The starting design is a nanobody modelled against a MoaD/ThiS family protein from Gammaproteobacteria.

Target sequence: MIPRPVEITVKLFATLRDFLPEDAKFHAFKVEVSADDSPQEVLDRFNVPRAMSHLVLLNGVYLSLTEREKALFRDGDTLSVWPPVAGG

Starting nanobody: QVQLVESGGSLVQPGGSLRLSCAASGRTSNVGIMGWFRQAPGKEREFVAAIRRKSGSTNYADSAKGRFTLSRDNTKNTVYLQMNSLKPDDTAVYYCAALSFVKRGGTYTVDRYWGQGTQVTVSS

Computed backbone of the complex, before any changes:
């Protein structure tokens, strides 16, 4: 059971699509998380490697490494993740 | 509700090979992704490789590309990590991980499971 549940949309772009559920559409899926979860905790739960979490956006706003560790989610939020550019 | 049992960790010489196995049991029907992480002494647990159960699509950390191959046997709910050209830097406890995706009313809950780990030591 998830304490203080909220529903968010997670979008994983480019090579990160390999971490989506099989029936996800448009790089996105809706997932129930705790309002107490941080963006980094959610990405870790999905086994998205930290080295591949280059750009992390909450509702289109960039999250710094420090901000990713804070409990920021509200119901209906969108978390988007882009990997590093090719070559590194 | 999902149990993961790793096997195959051993002591090997540099340049050697090992094959790790991870068998999933329990409520495995919703397991969509399986993979491997590793943790060397004094370091954080790091991603090694993952495979999507149905498509077989794989993703590898840069340190694993070209040397490690992840495969699956869906009839046994088992994944295999073939590790070749092993180096001392590959010494770590290797953990199997599984992601279960359960969808209700268009929304997923995601559960992550870990095995207890298997030690790989690469030393002369």
């Amino acid at each position: 059971m998830i304490p203080r549940p909220v529903e968010i949309t997670v979008k994983l772009f480019a090579t990160l699509r390999d971490f989506l559920p099989e029936d996800a559409k448009f790089h996105a899926f809706k997932v129930e998380v705790s309002a107490d979860d941080s963006p980094q905790e959610v990405l870790d739960r999905f086994n998205v490697p930290r080295a591949m979490s280059h750009l992390v956006l909450l509702n289109g706003v960039y999250l710094s490494l420090t901000e990713r560790e804070k409990a920021l989610f509200r119901d209906g939020d969108t978390l988007s993740v882009w990997p590093p550019v090719a070559g590194g | 509700q999902v149990q993961l049992v790793e096997s195959g960790g051993s002591l090997v010489q540099p340049g050697g090979s090992l094959r790790l196995s991870c068998a999933a049991s329990g409520r495995t029907s919703n397991v969509g992704i399986m993979g491997w992480f590793r943790q060397a002494p004094g370091k954080e647990r790091e991603f090694v490789a993952a495979i999507r159960r149905k498509s077989g699509s794989t993703n590898y950390a840069d340190s694993a590309k070209g040397r490690f191959t992840l495969s699956r046997d869906n009839t046994k709910n088992t994944v295999y990590l073939q590790m070749n050209s092993l180096k001392p830097d590959d010494t770590a406890v290797y953990y199997c991980a599984a992601l279960s995706f359960v969808k209700r009313g268009g929304t997923y809950t995601v559960d992550r499971y870990w095995g207890q780990g298997t030690q790989v030591t690469v030393s002369s």

Every binding outcome here is computed by assessing the interface of a predicted structure, and nothing is measured. Residues are numbered sequentially along each chain, not by an antibody scheme.

The nanobody's Ile33 in CDR1, Asn59 in CDR2 and framework Phe47 gather around target Phe19, while Arg52 in CDR2 hydrogen bonds to the neighbouring target backbone. In CDR3, Tyr108 pairs its backbone with target strand residues Lys30 and Glu32, and Leu99, Val110 and Arg112 cover the target from Asp44 to Asn47. Each variant carries mutations in the parent, the best nanobody so far.

How does S57G/R112Y, in CDR2 and CDR3, compare with the starting design?

Prediction: It is a poorer predicted binder. The parent's Ser57 hydrogen bonds to target Asp18, and its Arg112 to target Asn47 and the Asp44 backbone. Glycine has no hydroxyl, and tyrosine cannot reproduce arginine's spread of donors. Either loss could matter, but the variant has no reliable pose in which to check.

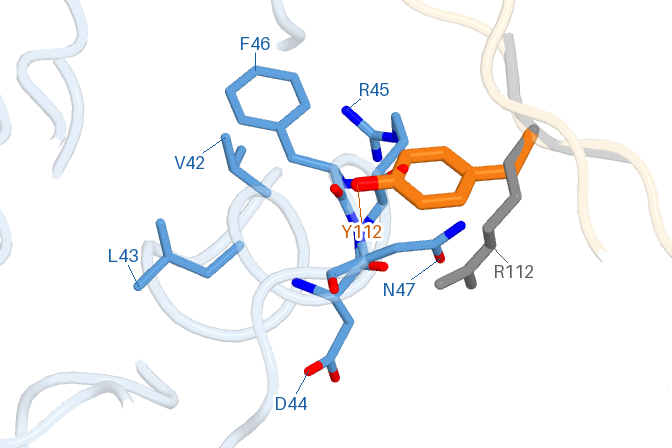
R112Y laid onto the parent's pose near target Asp44, Arg45 and Asn47, with the old side chain gray, the new one orange and target residues blue. Dashes in these pictures mark polar contacts in a single prediction; some don't hold up in repeat predictions, and the text doesn't count them.

What happens with T58A/R112Y, in the same loops?

Prediction: Predicted affinity is lower, and the placement is uncertain. Binder Thr58 only grazes target Asp18, so suspicion falls on the loss of Arg112's hydrogen bonds, although R112Y is not tested alone.

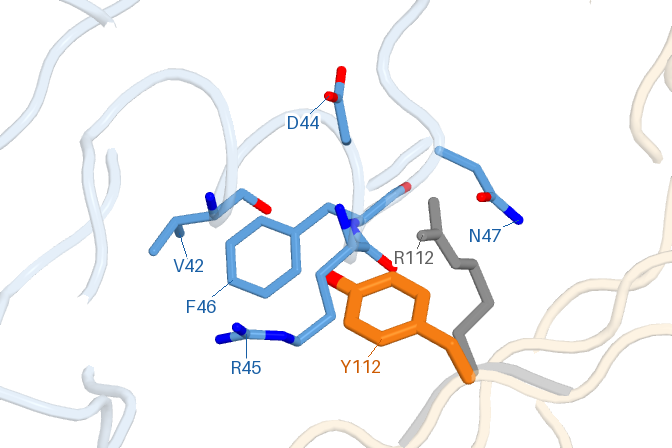
R112Y superimposed on the parent's pose beside target Asp44, Arg45 and Asn47.

What does R52P/Y108F do in CDR2 and CDR3?

Prediction: It lowers predicted affinity and leaves no dependable pose. The parent's Arg52 donates hydrogen bonds to the target backbone at Arg17, Asp18, Leu20 and Pro21, which proline cannot do. Phenylalanine keeps the ring that Tyr108 lays against target Pro21, Phe29 and Val31, but lacks the hydroxyl that bonds to target Asp23.

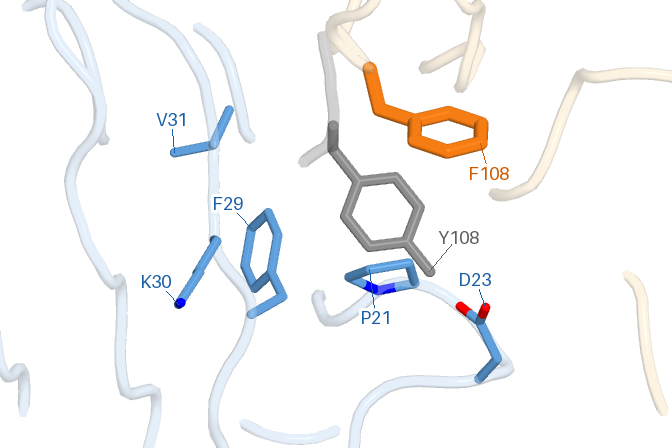
Y108F laid onto the parent's pose among target Pro21, Asp23 and Phe29.

Suppose the CDR2 mutation changes, giving S55Q/Y108F. What follows?

Prediction: This is also a poorer predicted binder, with no trustworthy pose. Binder Ser55 merely brushes target Glu22. The recurring Y108F suggests that the bond to target Asp23 is valuable, though the longer glutamine may contribute.

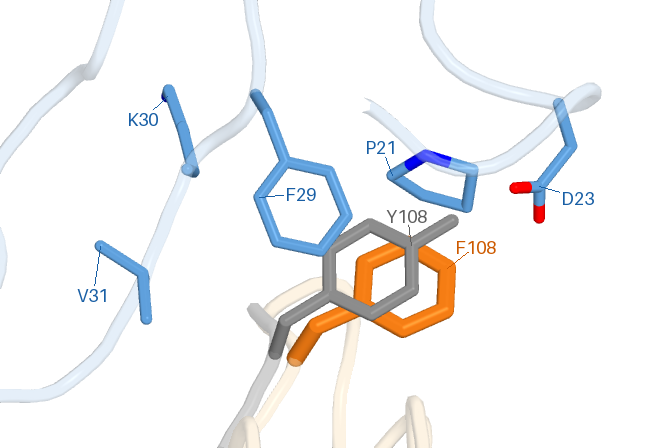
Y108F beside target Pro21, Asp23, Phe29 and Val31.

How does R52K/D111S, in CDR2 and CDR3, fare?

Prediction: Predicted affinity is much higher, and this variant becomes the parent. Binder Lys52 still bonds to the backbone of target Arg17 and Leu20 and lies against Asp18 and Glu22, while giving up the backbone bonds to Asp18 and Pro21. Binder position 111 makes no lasting contact before or after, so the contacts do not explain the gain. Lysine's compact tip may fit the carbonyls well, or removing an aspartate may ease repulsion from this acidic surface.

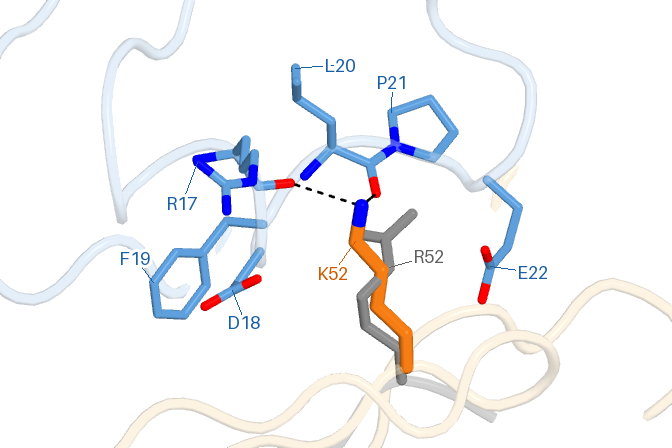
R52K against the target stretch from Arg17 to Glu22.

What is expected of T58I/Y108K, in CDR2 and CDR3?

Prediction: It is a far poorer predicted binder and cannot be placed with confidence. Lysine could in principle pair with target Asp23, but it lacks the flat ring that Tyr108 rests on target Pro21 and Phe29. That seems a likelier cause than replacing the binder's peripheral Thr58.

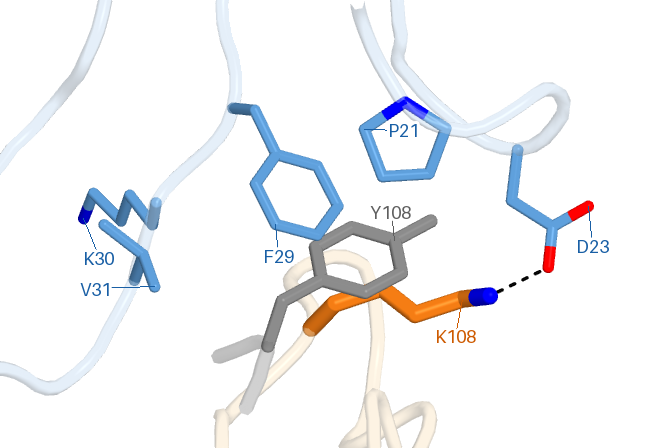
Y108K near target Pro21, Asp23 and Phe29.

Within CDR1, what is the effect of V31I/I33L?

Prediction: The variant is a much better predicted binder, and both mutations carry forward. Leu33 meets target Phe19 as isoleucine did, binder position 31 still has no stable contact, and Arg112 loses its packing against target Asn47. Nothing here clearly accounts for the improvement. Leucine branches farther from the backbone and may fit the ring better, or Ile31 may help shape the loop.

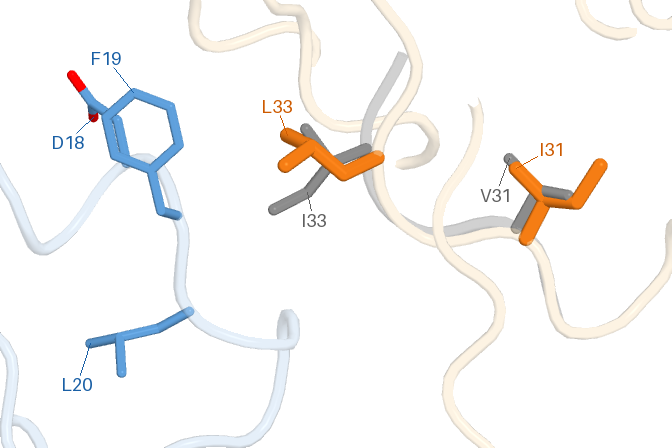
V31I and I33L with target Asp18, Phe19 and Leu20.

Where does K52R/G106D, in CDR2 and CDR3, leave the design?

Prediction: Predicted affinity is far lower, and the pose is unresolved. Arginine at position 52 is compatible with the starting pose, so the reversion alone seems an incomplete explanation. Binder Gly106 lightly touches target Lys30, and aspartate, despite its complementary charge, may restrict a backbone shape that CDR3 needs.

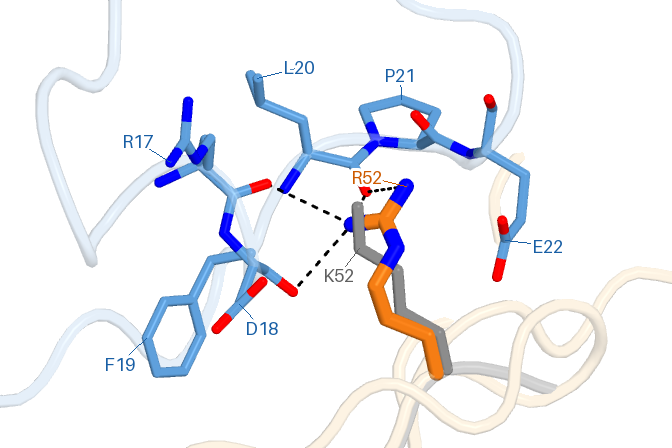
K52R alongside target Arg17, Asp18, Leu20 and Glu22.

How does CDR3 respond to Y108D/V110F?

Prediction: The result is a much poorer predicted binder with no settled pose. Aspartate removes Tyr108's ring and would put a negative charge near target Asp23. Phenylalanine may also crowd the spot where the smaller Val110 meets target Phe46.

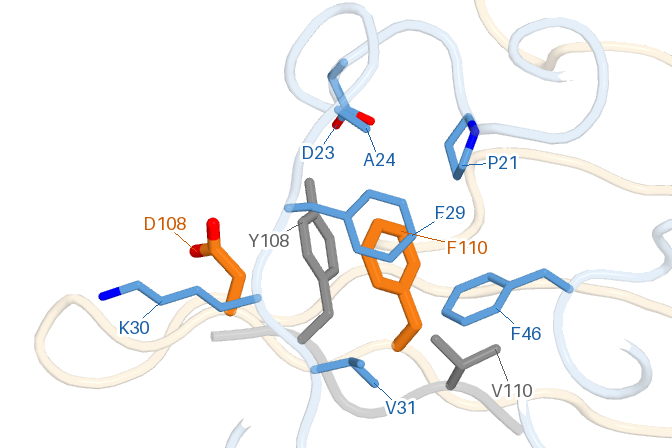
Y108D and V110F with target Pro21, Asp23, Phe29 and Phe46.

What comes of R53K/L99V, in CDR2 and CDR3?

Prediction: Predicted affinity is essentially unchanged, so the parent stays. Binder position 53 remains positive and only skims target Glu22, while Val99 keeps leucine's contacts with target Phe46 and Asn47, suggesting that a smaller aliphatic group suffices. New contacts from Phe101 to target Phe29 and from Arg112 to target Asp44 bring no net benefit.

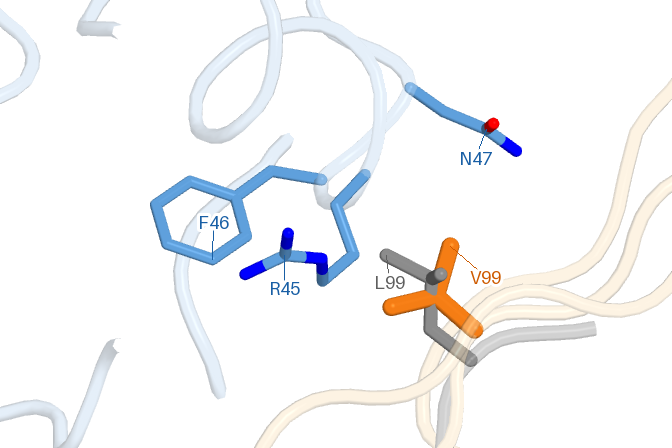
L99V next to target Arg45, Phe46 and Asn47.

And what of A50V/L99I, in the same loops?

Prediction: Predicted affinity is higher, making this the new parent. Ala50 hardly reaches target Phe19, whereas Val50 sits against it, and binder Asn59 gives up its contact with that ring. Ile99 still meets target Phe46 and Asn47, Phe101 gains target Phe29, and Arg112 again rests on target Asn47. Fuller hydrophobic cover of Phe19 is a plausible cause, though neither mutation is isolated.

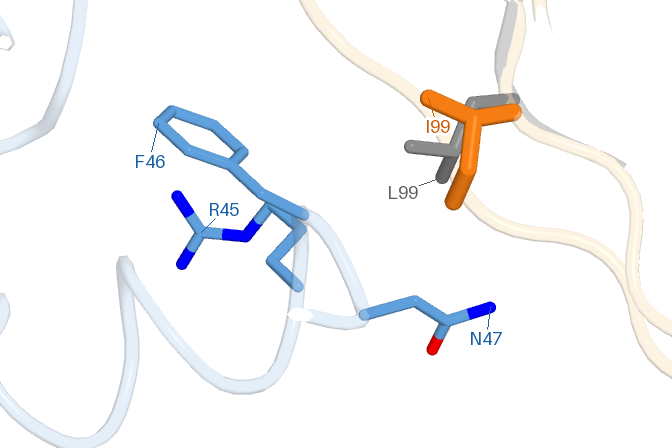
L99I facing target Arg45, Phe46 and Asn47.

How does N59I/R112F, in CDR2 and CDR3, compare with this parent?

Prediction: It is a far poorer predicted binder, without a credible pose. The parent's Asn59 hydrogen bonds to target Asp18 and the Thr15 backbone, and its Arg112 to target Asn47 and the Asp44 backbone. Neither hydrophobic replacement can supply those bonds, which probably leaves polar target groups without partners.

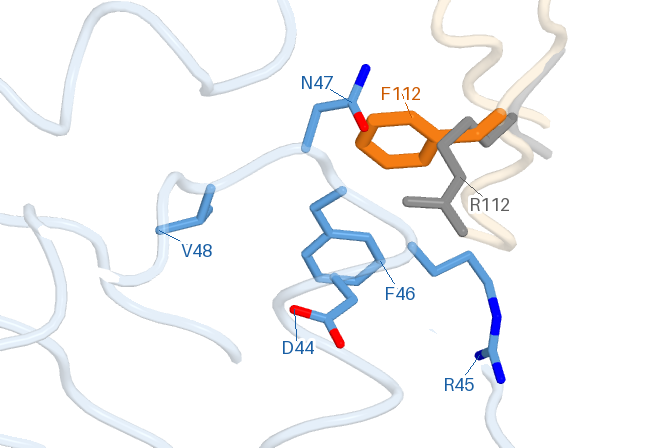
R112F overlaid on the parent's pose near target Asp44, Arg45 and Asn47.

What does the CDR3 pair I99L/Y108H do?

Prediction: Predicted affinity is about the same, and the parent is retained. His108 preserves tyrosine's packing on target Pro21, Phe29 and Val31, its bond to Asp23 and its strand pairing, and adds a bond to the target Lys30 backbone. A ring with a hydrogen bonding group appears to be what this site needs. Leu99 keeps isoleucine's partners, while Thr107 and Arg112 lose packing on target Lys30 and Asn47, respectively.

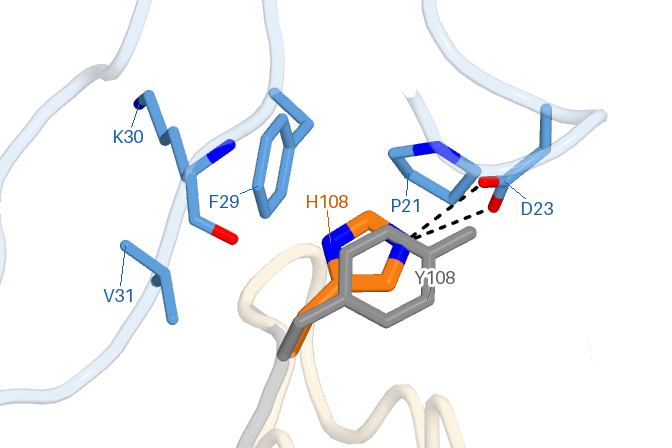
Y108H among target Pro21, Asp23, Phe29, Lys30 and Val31.

What follows from K52R/R112M, in CDR2 and CDR3?

Prediction: Predicted affinity is much lower, and no reliable pose emerges. Methionine is long and flexible but lacks the donors that Arg112 offers target Asp44 and Asn47. Exchanging Lys52 for the bulkier arginine beside target Arg17 and Leu20 may add to the cost.

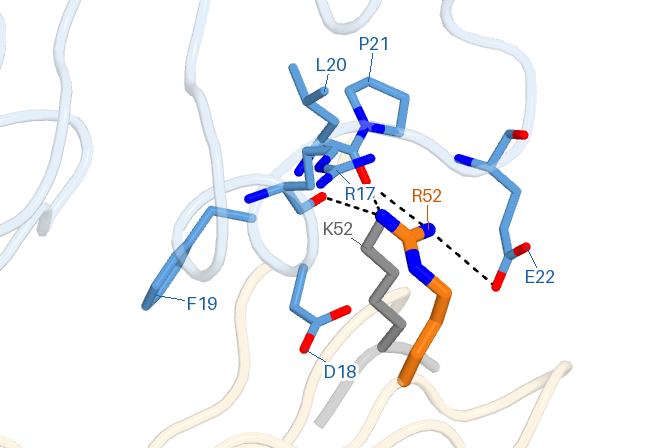
K52R near target Arg17, Asp18, Leu20 and Glu22.

How does F101I/Y108H, within CDR3, turn out?

Prediction: It is a much poorer predicted binder. Ile101 still touches target Pro21 and Phe29, but His108 does not reach target Val31. Binder Lys103 loses its salt bridge to target Asp23 and Asn59 its bond to target Thr15, and new contacts with target Glu32, Asp44 and Arg45 do not compensate. Since histidine is tolerated alongside I99L, the loss of Phe101's broad ring is the likelier cause.

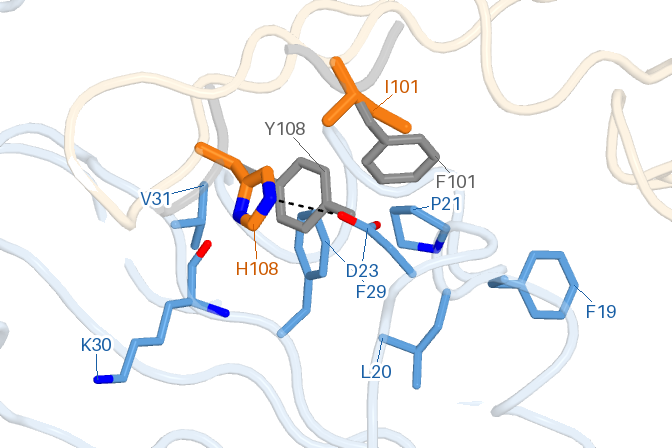
F101I and Y108H with target Pro21, Asp23, Phe29 and Val31.

What happens when CDR1 and CDR3 receive L33G/V110R?

Prediction: Predicted affinity is far lower, with the complex left uncertain. Glycine removes the side chain covering target Phe19, and arginine puts a long, charged group where Val110 meets target Phe46. Both hydrophobic patches probably suffer.

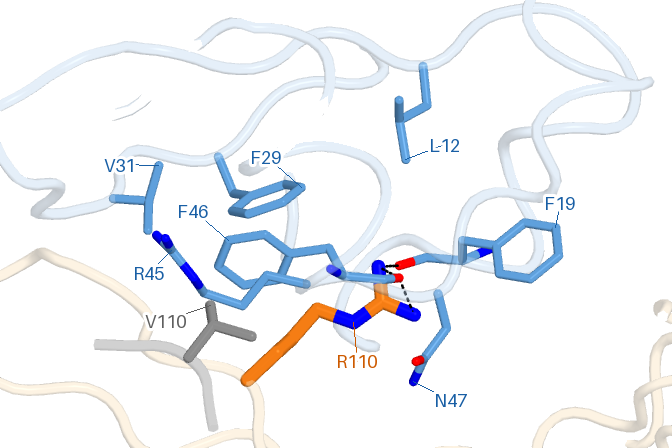
V110R with target Phe19, Phe29, Arg45 and Phe46.

What is the outcome of F101T/T109V in CDR3?

Prediction: This variant is a far poorer predicted binder. Thr101 makes no persistent contact where phenylalanine spanned target Pro21 and Phe29, and binder Asn59 loses its bond to target Thr15. Val109 sits more closely against target Glu32 than threonine did, but this and other added packing do not offset the losses. As with F101I, the missing aromatic ring is the probable explanation.

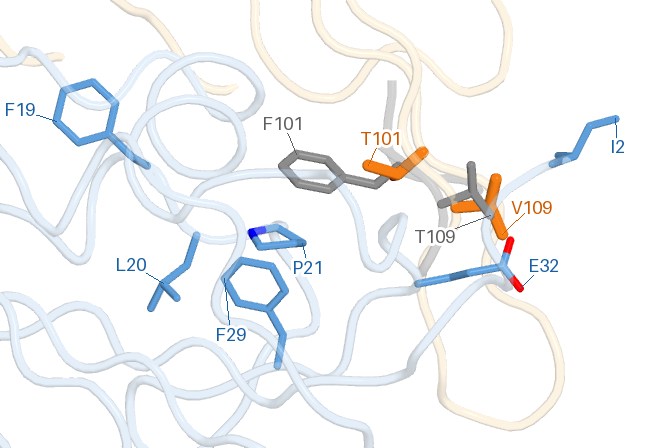
F101T and T109V with target Ile2, Pro21, Phe29 and Glu32.

The best design overall is V31I/I33L/A50V/R52K/L99I/D111S, a far better predicted binder than the start, with a confidently modelled interface.

Final sequence: QVQLVESGGSLVQPGGSLRLSCAASGRTSNIGLMGWFRQAPGKEREFVAVIKRKSGSTNYADSAKGRFTLSRDNTKNTVYLQMNSLKPDDTAVYYCAAISFVKRGGTYTVSRYWGQGTQVTVSS

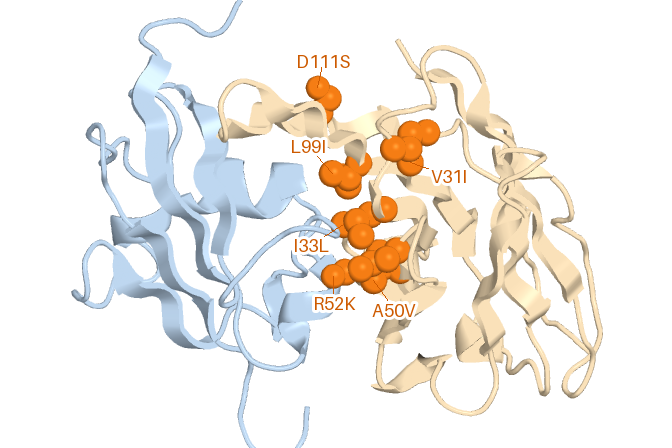
The whole final complex, with the target pale blue, the binder pale orange and side chains that differ from the start as orange spheres.

Against this target, the predictions favor hydrophobic cover for its phenylalanines, bordered by hydrogen bonds. Binder Leu33, Val50 and framework Phe47 surround target Phe19. Target Phe46 suits a compact Val110 and an aliphatic residue at binder position 99, where leucine, valine and isoleucine all fit. Target Pro21 and Phe29 favor an aromatic Phe101 and, at binder position 108, a tyrosine or histidine ring that also bonds to target Asp23 while its backbone pairs with the target strand.

At the polar edges, the favored binder residues are Lys52 for the target backbone at Arg17 and Leu20, Asn59 for target Thr15 and Asp18, and Arg112 for target Asp44 and Asn47. The predictions argue against removing these donors, losing the ring at binder position 101 or 108, stripping the side chain from 33, enlarging 110, or putting aspartate at 106 or 108. Because the mutations come in pairs, each preference at a single position remains an inference.